Nanobody variants against the nucleocapsid protein

Nucleocapsid protein target: MSHIDRMQVELRDLTDKIVALDSFIGGSPIFPQLEFAQQELMVQQLDAMKAYQLILSARIDLAIETE

Starting nanobody, numbered sequentially along the chain: EVQLVESGGGLVQPGGSLRLSCAASGFSDFSEAGIHWVRRAPGKGEELVARINLGDGKTYYADSVKGRFTISADISKNTAYLQMNSLRVEDTAVYYCARVGDSRGGYILSFYEIHWGQGTLVTVSS

The predicted pose of the binder on its target:
């Protein structure tokens, strides 16, 4: 598996977790019952994961362009 | 077996509209399942565009599409829709739907199953 292939697998795995966390925050009846600090940290975690996704996507695009 | 099939992509001019469909089959009852639209284009990467929770109808939109795109679902047809209005060249991407199932352990992230479609191409150009 090439380096580009490994980054693409990483991006899909990250996107899976983004989708899962977004679904929990946005739709779980359990989320609003959590301690408020935990709620805030999970929202921050989702934001951090989205930033990671953006950067990883850009790295993949650059790697493909320089092939 | 579980399948997701996207449709409705195509070529459209800036300012135009398209409606994407995501038809799901082979699912058991996932009344709390979410349906997401994710797009991928060079230079923009992978982006969560919109989500609808099938249980309560709550929605999410990325800031880049808020006010222009509308997600909806017809649970009786196991189908989600993405209505895309005021399309821009920047919206050009392959659009994938993903279904979040709660088949194994409630809301614990490590137990969520994600099922992906094959994607539908949307091209916005004059």
């Amino acid at each position: 598996m090439s380096h580009i292939d490994r980054m693409q697998v990483e991006l899909r795995d990250l996107t899976d977790k983004i989708v899962a966390l977004d679904s929990f925050i946005g739709g779980s009846p359990i989320f609003p019952q959590l301690e408020f600090a935990q709620q805030e940290l999970m929202v921050q975690q989702l934001d951090a994961m989205k930033a990671y996704q953006l950067i990883l996507s850009a790295r993949i695009d650059l790697a493909i362009e320089t092939e | 077996e579980v399948q997701l099939v996207e449709s409705g992509g195509g070529l459209v001019q800036p300012g135009g509209s398209l409606r994407l469909s995501c038809a799901a089959s082979g699912f058991s009852d996932f009344s709390e399942a979410g349906i997401h639209w994710v797009r991928r284009a060079p230079g923009k990467g992978e982006e969560l565009v919109a989500r609808i929770n099938l249980g309560d109808g709550k929605t999410y939109y990325a800031d880049s599409v808020k006010g222009r795109f509308t997600i909806s679902a017809d649970i009786s047809k196991n189908t989600a829709y993405l209505q895309m209005n005021s399309l821009r060249v920047e919206d050009t991407a392959v659009y994938y739907c993903a279904r979040v199932g709660d088949s194994r352990g409630g809301y614990i992230l490590s137990f969520y199953e994600i099922h992906w479609g094959q994607g539908t191409l949307v091209t916005v150009s004059s």

All structures and binding effects described here were predicted by computation, not measured in a laboratory.

The first step put glycine in place of Asn53 in the nanobody's CDR2, where the asparagine had hydrogen-bonded to the backbone of target Gly26. Predicted affinity was essentially unchanged, and the starting design remained the running best. Gly53 made no lasting contact, which suggested that the hydrogen bond had been worth little.

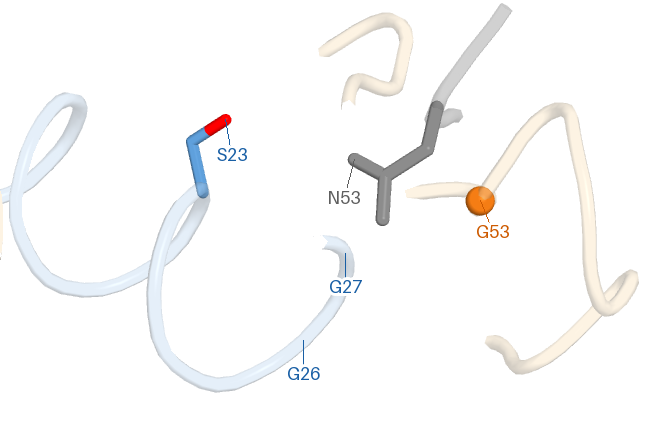
Glycine in place of Asn53 near target Ser23, Gly26 and Gly27, with the old side chain gray, the new residue orange and the target blue. The close-ups each come from a single predicted structure, whose polar contacts are dashed; the discussion ignores those that don't recur across predictions.

The next step put asparagine in place of both Arg51 in CDR2 and Ile114 in CDR3. Arg51 had formed a salt bridge with target Asp22 and touched Gly26, while Ile114 had rested against target Asp16 and Val19. The variant scored below the running best. It could not be placed reliably on the target, perhaps because asparagine supplies neither a positive charge nor a nonpolar surface.

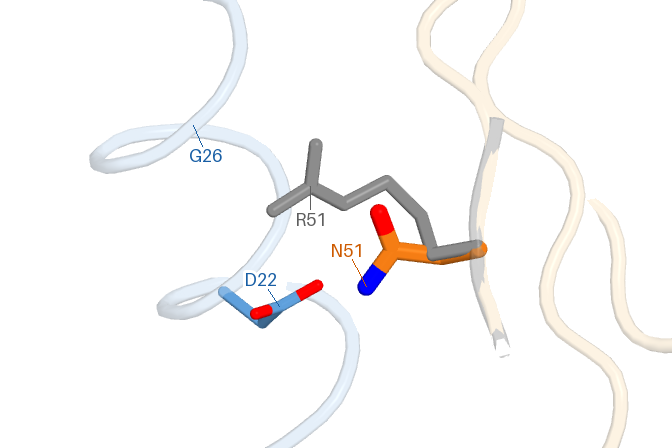
Asparagine in place of Arg51, overlaid on the earlier pose, with target Asp22 and Gly26.

Tyrosine in place of Arg51, the partner of target Asp22, was paired with phenylalanine in place of Leu109, a CDR3 residue lying against target Ala20 and Leu21. Predicted affinity fell. No dependable pose emerged, and either the missing salt bridge or the added bulk could have been responsible.

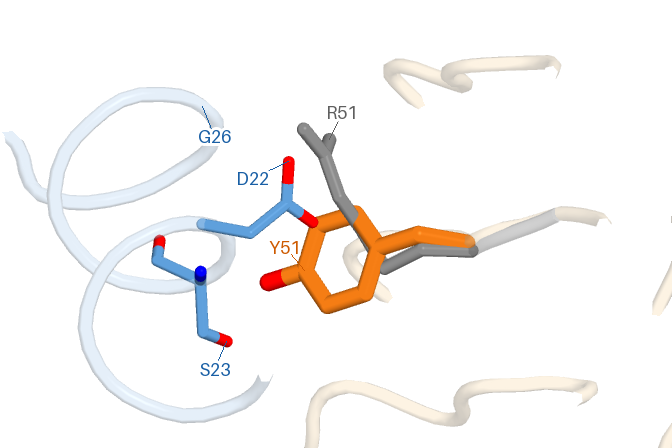
Tyrosine in place of Arg51, overlaid on the earlier pose, with target Asp22, Ser23 and Gly26.

Isoleucine then went in place of Lys58 in CDR2, and glycine in place of Tyr107 in CDR3. The lysine had only grazed target Gly26, whereas the tyrosine had covered target Phe24, Pro29 and Ile30. The pair was predicted to diminish binding. The modelled complex was too uncertain to show why, and neither swap could be blamed individually.

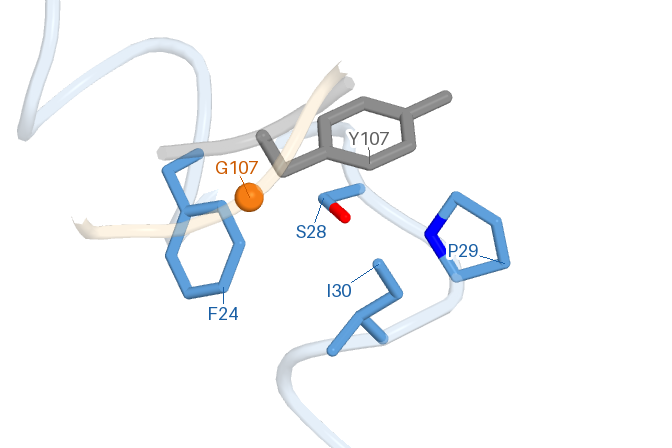
Glycine in place of Tyr107, with target Phe24, Ser28, Pro29 and Ile30.

A single swap put isoleucine in place of Asn53, again removing the hydrogen bond to the backbone of target Gly26. Predicted affinity rose, and the variant became the running best. Ile53 lay against target Gly26 and Gly27 at the end of a helix. Glycines leave the backbone exposed, and a branched nonpolar side chain probably gained more by covering it than asparagine had gained from a bond that water could also provide.

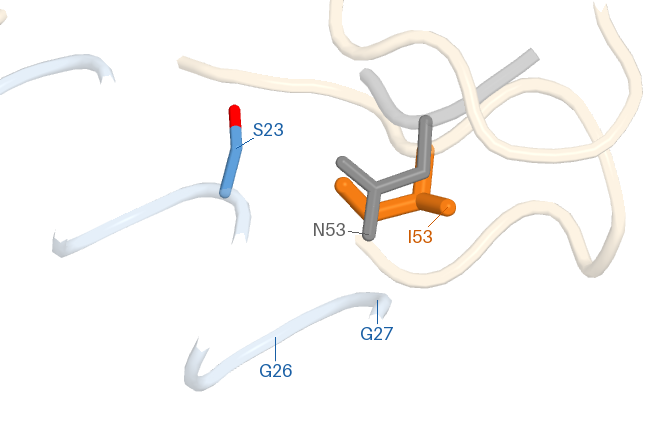
Isoleucine in place of Asn53, with target Ser23, Gly26 and Gly27.

On that design, lysine went in place of Gly34 in CDR1, which had just brushed target Ser23, and leucine in place of Ile53, which had covered target Gly26 and Gly27. The variant scored far below the running best and had no reliable pose. A long charged residue may have crowded the space at position 34, or leucine's different branching may have fitted poorly.

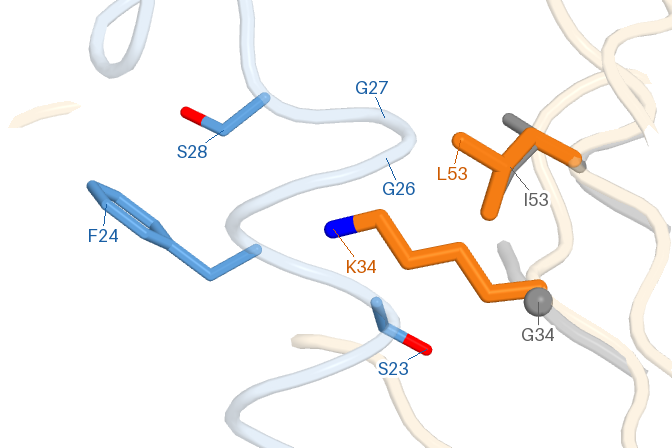
Leucine in place of Ile53 and lysine in place of Gly34, overlaid on the earlier pose, with target Ser23, Phe24, Gly26, Gly27 and Ser28.

The same positions next received tyrosine in place of Gly34, beside target Ser23, and glycine in place of Ile53, over the two target glycines. Predicted affinity fell. Tyr34 leaned on target Ser23 and Gly27 and hydrogen-bonded to the backbone of Gly27 and Ser28, but Gly53 held no steady contact and binder Tyr107 lost target Ile30. The new contacts apparently did not repay the lost nonpolar packing.

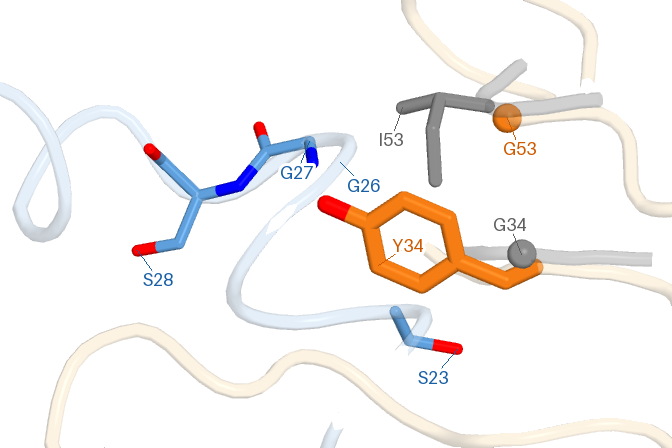
Tyrosine in place of Gly34 and glycine in place of Ile53, with target Ser23, Gly26, Gly27 and Ser28.

Phenylalanine was tried in place of both Tyr107 and Ile114, which in the running best touched target Ile30 and Asp16, respectively. This was predicted to diminish binding greatly, and the nanobody's placement became uncertain. A rigid ring at 114 may have been too large to sit against the target helix, although the loss of the hydroxyl at 107 was not tested separately.

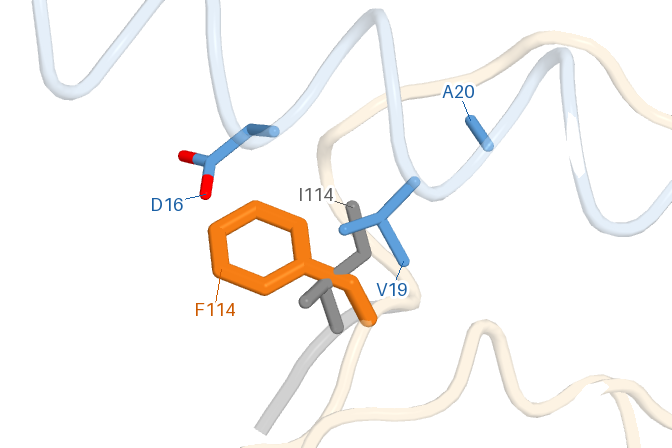
Phenylalanine in place of Ile114, with target Asp16, Val19 and Ala20.

Another CDR3 step put proline in place of Leu109 and glutamate in place of Tyr112. The leucine had contacted target Leu21 and Phe24, and the tyrosine target Ala20, Ser23 and Phe24. The variant scored above the running best, and both swaps were carried forward. Pro109 sat against target Ala20, Leu21 and Phe24, Glu112 had no stable partner, and framework residues Lys44 and Gly45 reached target Asp61. Proline may have stiffened the loop while preserving nonpolar contact, though its effect was not isolated.

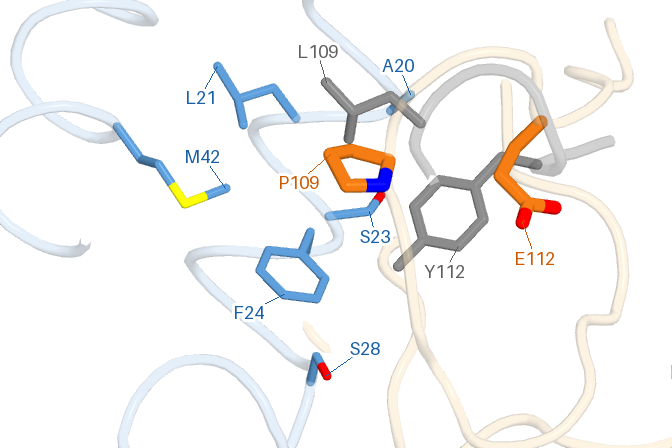
Proline in place of Leu109 and glutamate in place of Tyr112, with target Ala20, Leu21, Ser23, Phe24, Ser28 and Met42.

Isoleucine in place of Glu32 in CDR1 came with asparagine in place of Val100 in CDR3. Glu32 had touched target Pro29, and Val100 target Ala20 and Ser23. Predicted affinity fell. Ile32 reached target Gly27 as well as Pro29, but Asn100 kept only target Ser23, and binder Tyr107 came away from target Phe24. A polar amide was plausibly a poor substitute for valine against this part of the helix.

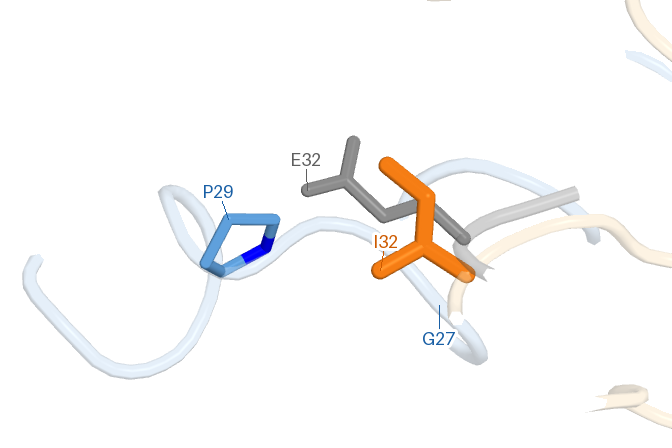
Isoleucine in place of Glu32, with target Gly27 and Pro29.

The following step put aspartate in place of Glu32, next to target Pro29, and isoleucine in place of Val100, next to target Ala20 and Ser23. It scored below the running best. Asp32 made no persistent contact, Ile100 traded target Ser23 for Val19, and framework Glu46 lost a salt bridge to target Arg12. The extra carbon at 100 may have nudged the nanobody along the helix, though the shorter residue at 32 could also have mattered.

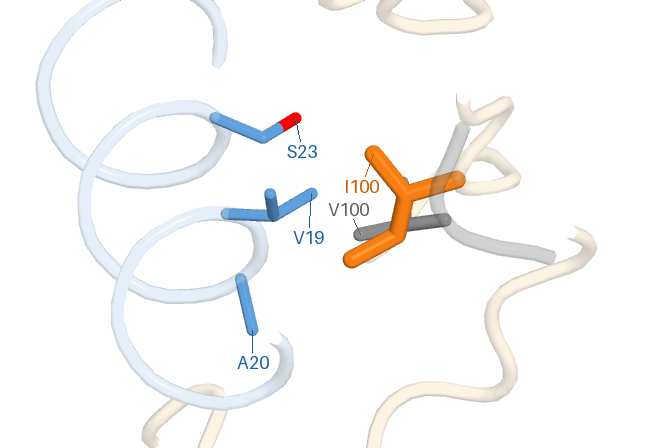
Isoleucine in place of Val100, with target Val19, Ala20 and Ser23.

Tyrosine then went in place of Glu32, the neighbor of target Pro29, and arginine in place of Ile114, which had lain across target Asp16, Val19 and Ala20. Predicted affinity fell steeply, leaving no trustworthy pose. Although target Asp16 offered an opposite charge, arginine may have suited the adjoining valine and alanine badly. The ring at 32 was another possible cause.

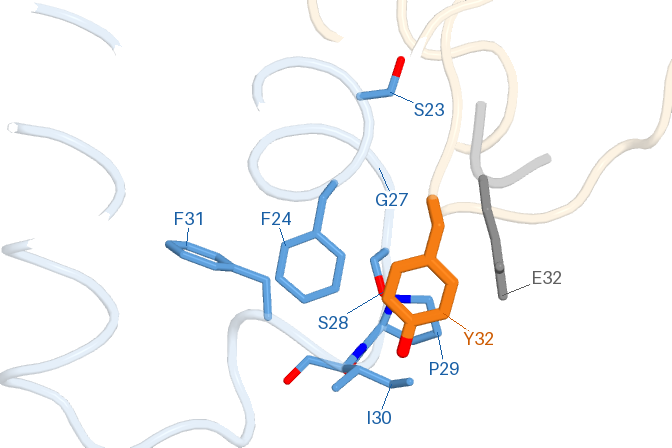
Tyrosine in place of Glu32, overlaid on the earlier pose, with target Ser23, Phe24 and Gly27 through Phe31.

Lysine in place of Arg51 was combined with alanine in place of Gly105 in CDR3. The arginine had paired with target Asp22, and the glycine had made no regular contact. The variant scored far below the running best, with its position on the target unresolved. Lysine keeps the charge but may have lacked arginine's reach and hydrogen-bonding geometry, or the loop may have needed glycine's flexibility.

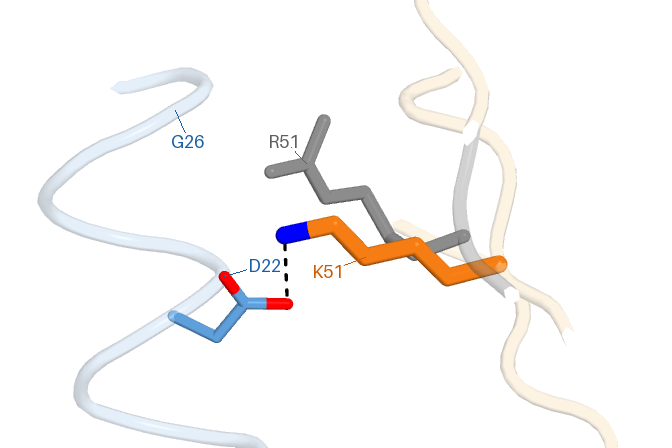
Lysine in place of Arg51, with target Asp22 and Gly26.

Serine was tested alone in place of Ile53, which had covered target Gly26 and Gly27. The swap was predicted to diminish binding sharply, and no convincing complex formed in the model. A small polar side chain probably could not replace isoleucine's packing, consistent with the earlier results for asparagine and glycine here.

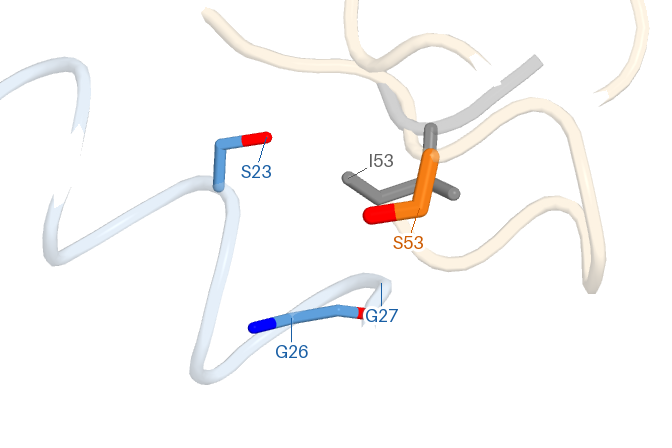
Serine in place of Ile53, with target Ser23, Gly26 and Gly27.

Next came glycine in place of Tyr107, which had rested on target Phe24, and tyrosine in place of Glu112, which had no steady partner. Predicted affinity rose, making this the running best. The pose shifted: Tyr112 again covered target Ala20, Ser23 and Phe24, the Gly107 backbone hydrogen-bonded to target Ser28, and framework Arg40 formed a salt bridge with target Asp61. Some contacts lapsed, including that of binder Glu32 with target Pro29. Glycine may have let the backbone approach the target loop while Tyr112 took over Phe24. The same glycine had scored lower alongside Ile58 in the starting design, so its value possibly depended on context.

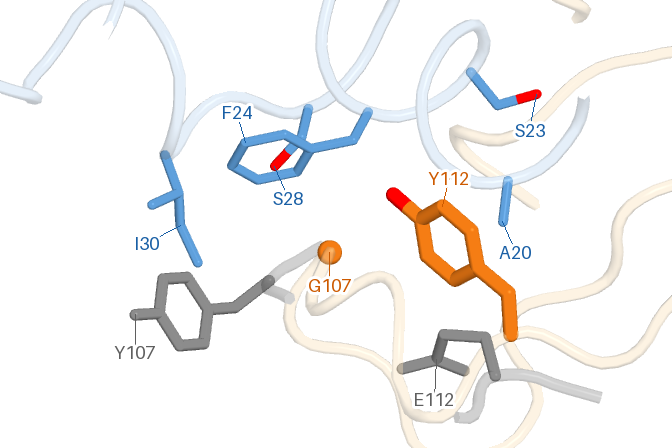
Glycine in place of Tyr107 and tyrosine in place of Glu112, with target Ala20, Ser23, Phe24, Ser28 and Ile30.

Aspartate in place of Glu32, by then clear of the target, was paired with leucine in place of Val100, which had touched target Val19 and Ser23. The result scored far below the running best. Asp32 met target Gly27, but Leu100 only skimmed target Ser23, and the framework lost the Arg40 salt bridge and the Glu46 contacts with target Gln53. Leucine likely fitted poorly where the compact valine had sat, although position 100 was never changed alone.

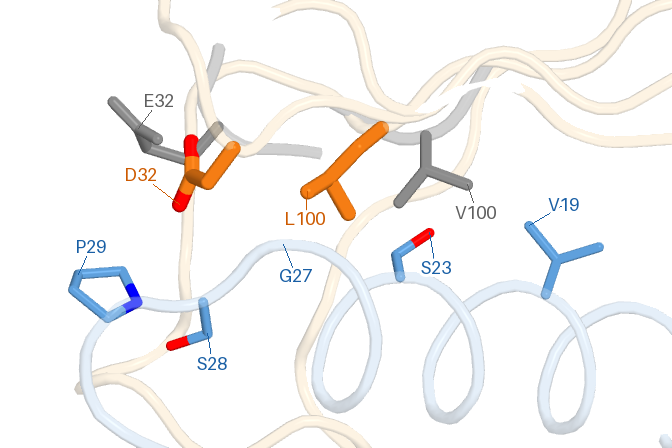
Leucine in place of Val100 and aspartate in place of Glu32, with target Val19, Ser23, Gly27, Ser28 and Pro29.

Leucine went in place of Tyr112, whose ring had spanned target Ala20, Ser23 and Phe24. Predicted affinity fell a long way. Leu112 reached only target Ala20, and the bond from binder Gly107 to target Ser28 disappeared. The broad ring seemed to support the loop's position as well as cover the helix. Glutamate had been tolerated here earlier, perhaps because Tyr107 was then still present to cover target Phe24.

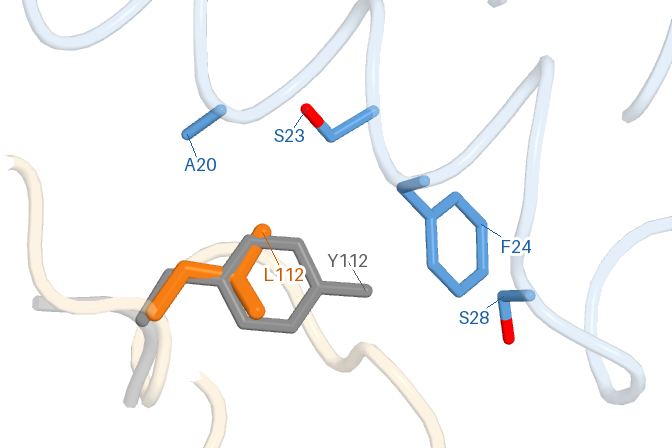
Leucine in place of Tyr112, with target Ala20, Ser23, Phe24 and Ser28.

Lysine in place of Arg51 and arginine in place of Tyr112 altered both the salt bridge to target Asp22 and the contact with target Ala20, Ser23 and Phe24. Together they were predicted to diminish binding severely. Without a reliable pose the cause stayed open, though other replacements at each position had also scored poorly.

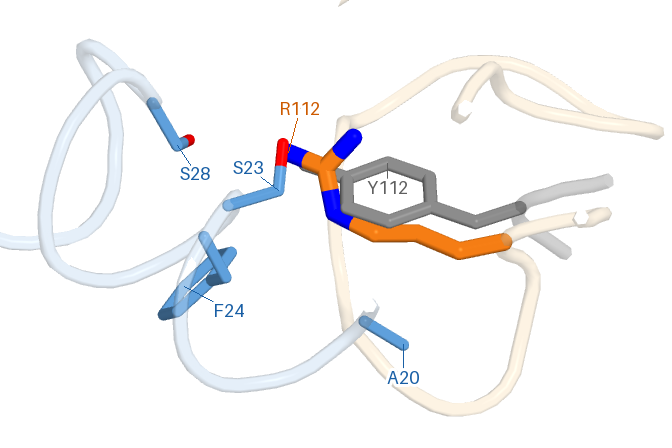
Arginine in place of Tyr112, with target Ala20, Ser23, Phe24 and Ser28.

The best design overall had isoleucine in place of Asn53, glycine in place of Tyr107 and proline in place of Leu109. It scored far above the starting nanobody, and its interface was predicted with moderate confidence.

Its sequence: EVQLVESGGGLVQPGGSLRLSCAASGFSDFSEAGIHWVRRAPGKGEELVARIILGDGKTYYADSVKGRFTISADISKNTAYLQMNSLRVEDTAVYYCARVGDSRGGGIPSFYEIHWGQGTLVTVSS

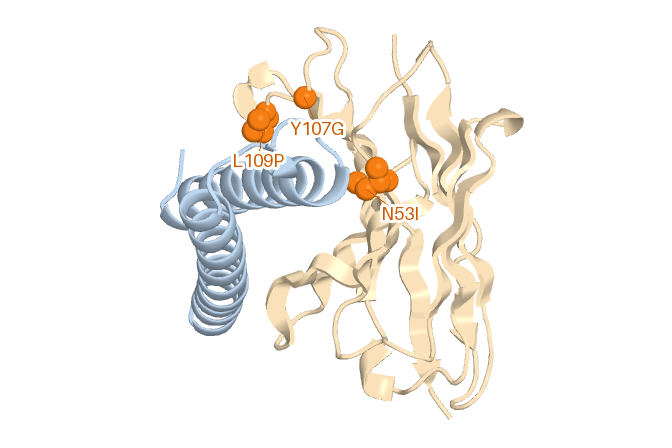
The whole final complex, with the target pale blue, the nanobody pale orange and the side chains that differ from the start as orange spheres.

The predictions favored a binder that covered the target helix from Arg12 to Gly27 with closely fitting, largely nonpolar side chains. Single swaps gave the clearest evidence, supporting isoleucine at 53 over the two target glycines and, with glycine at 107, tyrosine at 112 over target Ala20, Ser23 and Phe24. Paired swaps pointed less directly to valine at 100 and isoleucine at 114 around target Val19, proline at 109 beside target Phe24, glycine at 107 near target Ser28, and arginine at 51 for target Asp22.

Other modelled contacts were never varied. Binder His36 hydrogen-bonded to target Asp22, Tyr60 to target Lys50 and Trp116 to target Asp16, while framework Glu46 engaged target Thr15, Gln53 and Ser57, and framework Arg40 and Gly43 held target Asp61. The predictions argued against small or polar residues at 53 and leucine at 112. Every variant that replaced Arg51, Val100 or Ile114, even conservatively, or put a large residue at 34 also scored lower, though each carried a second swap.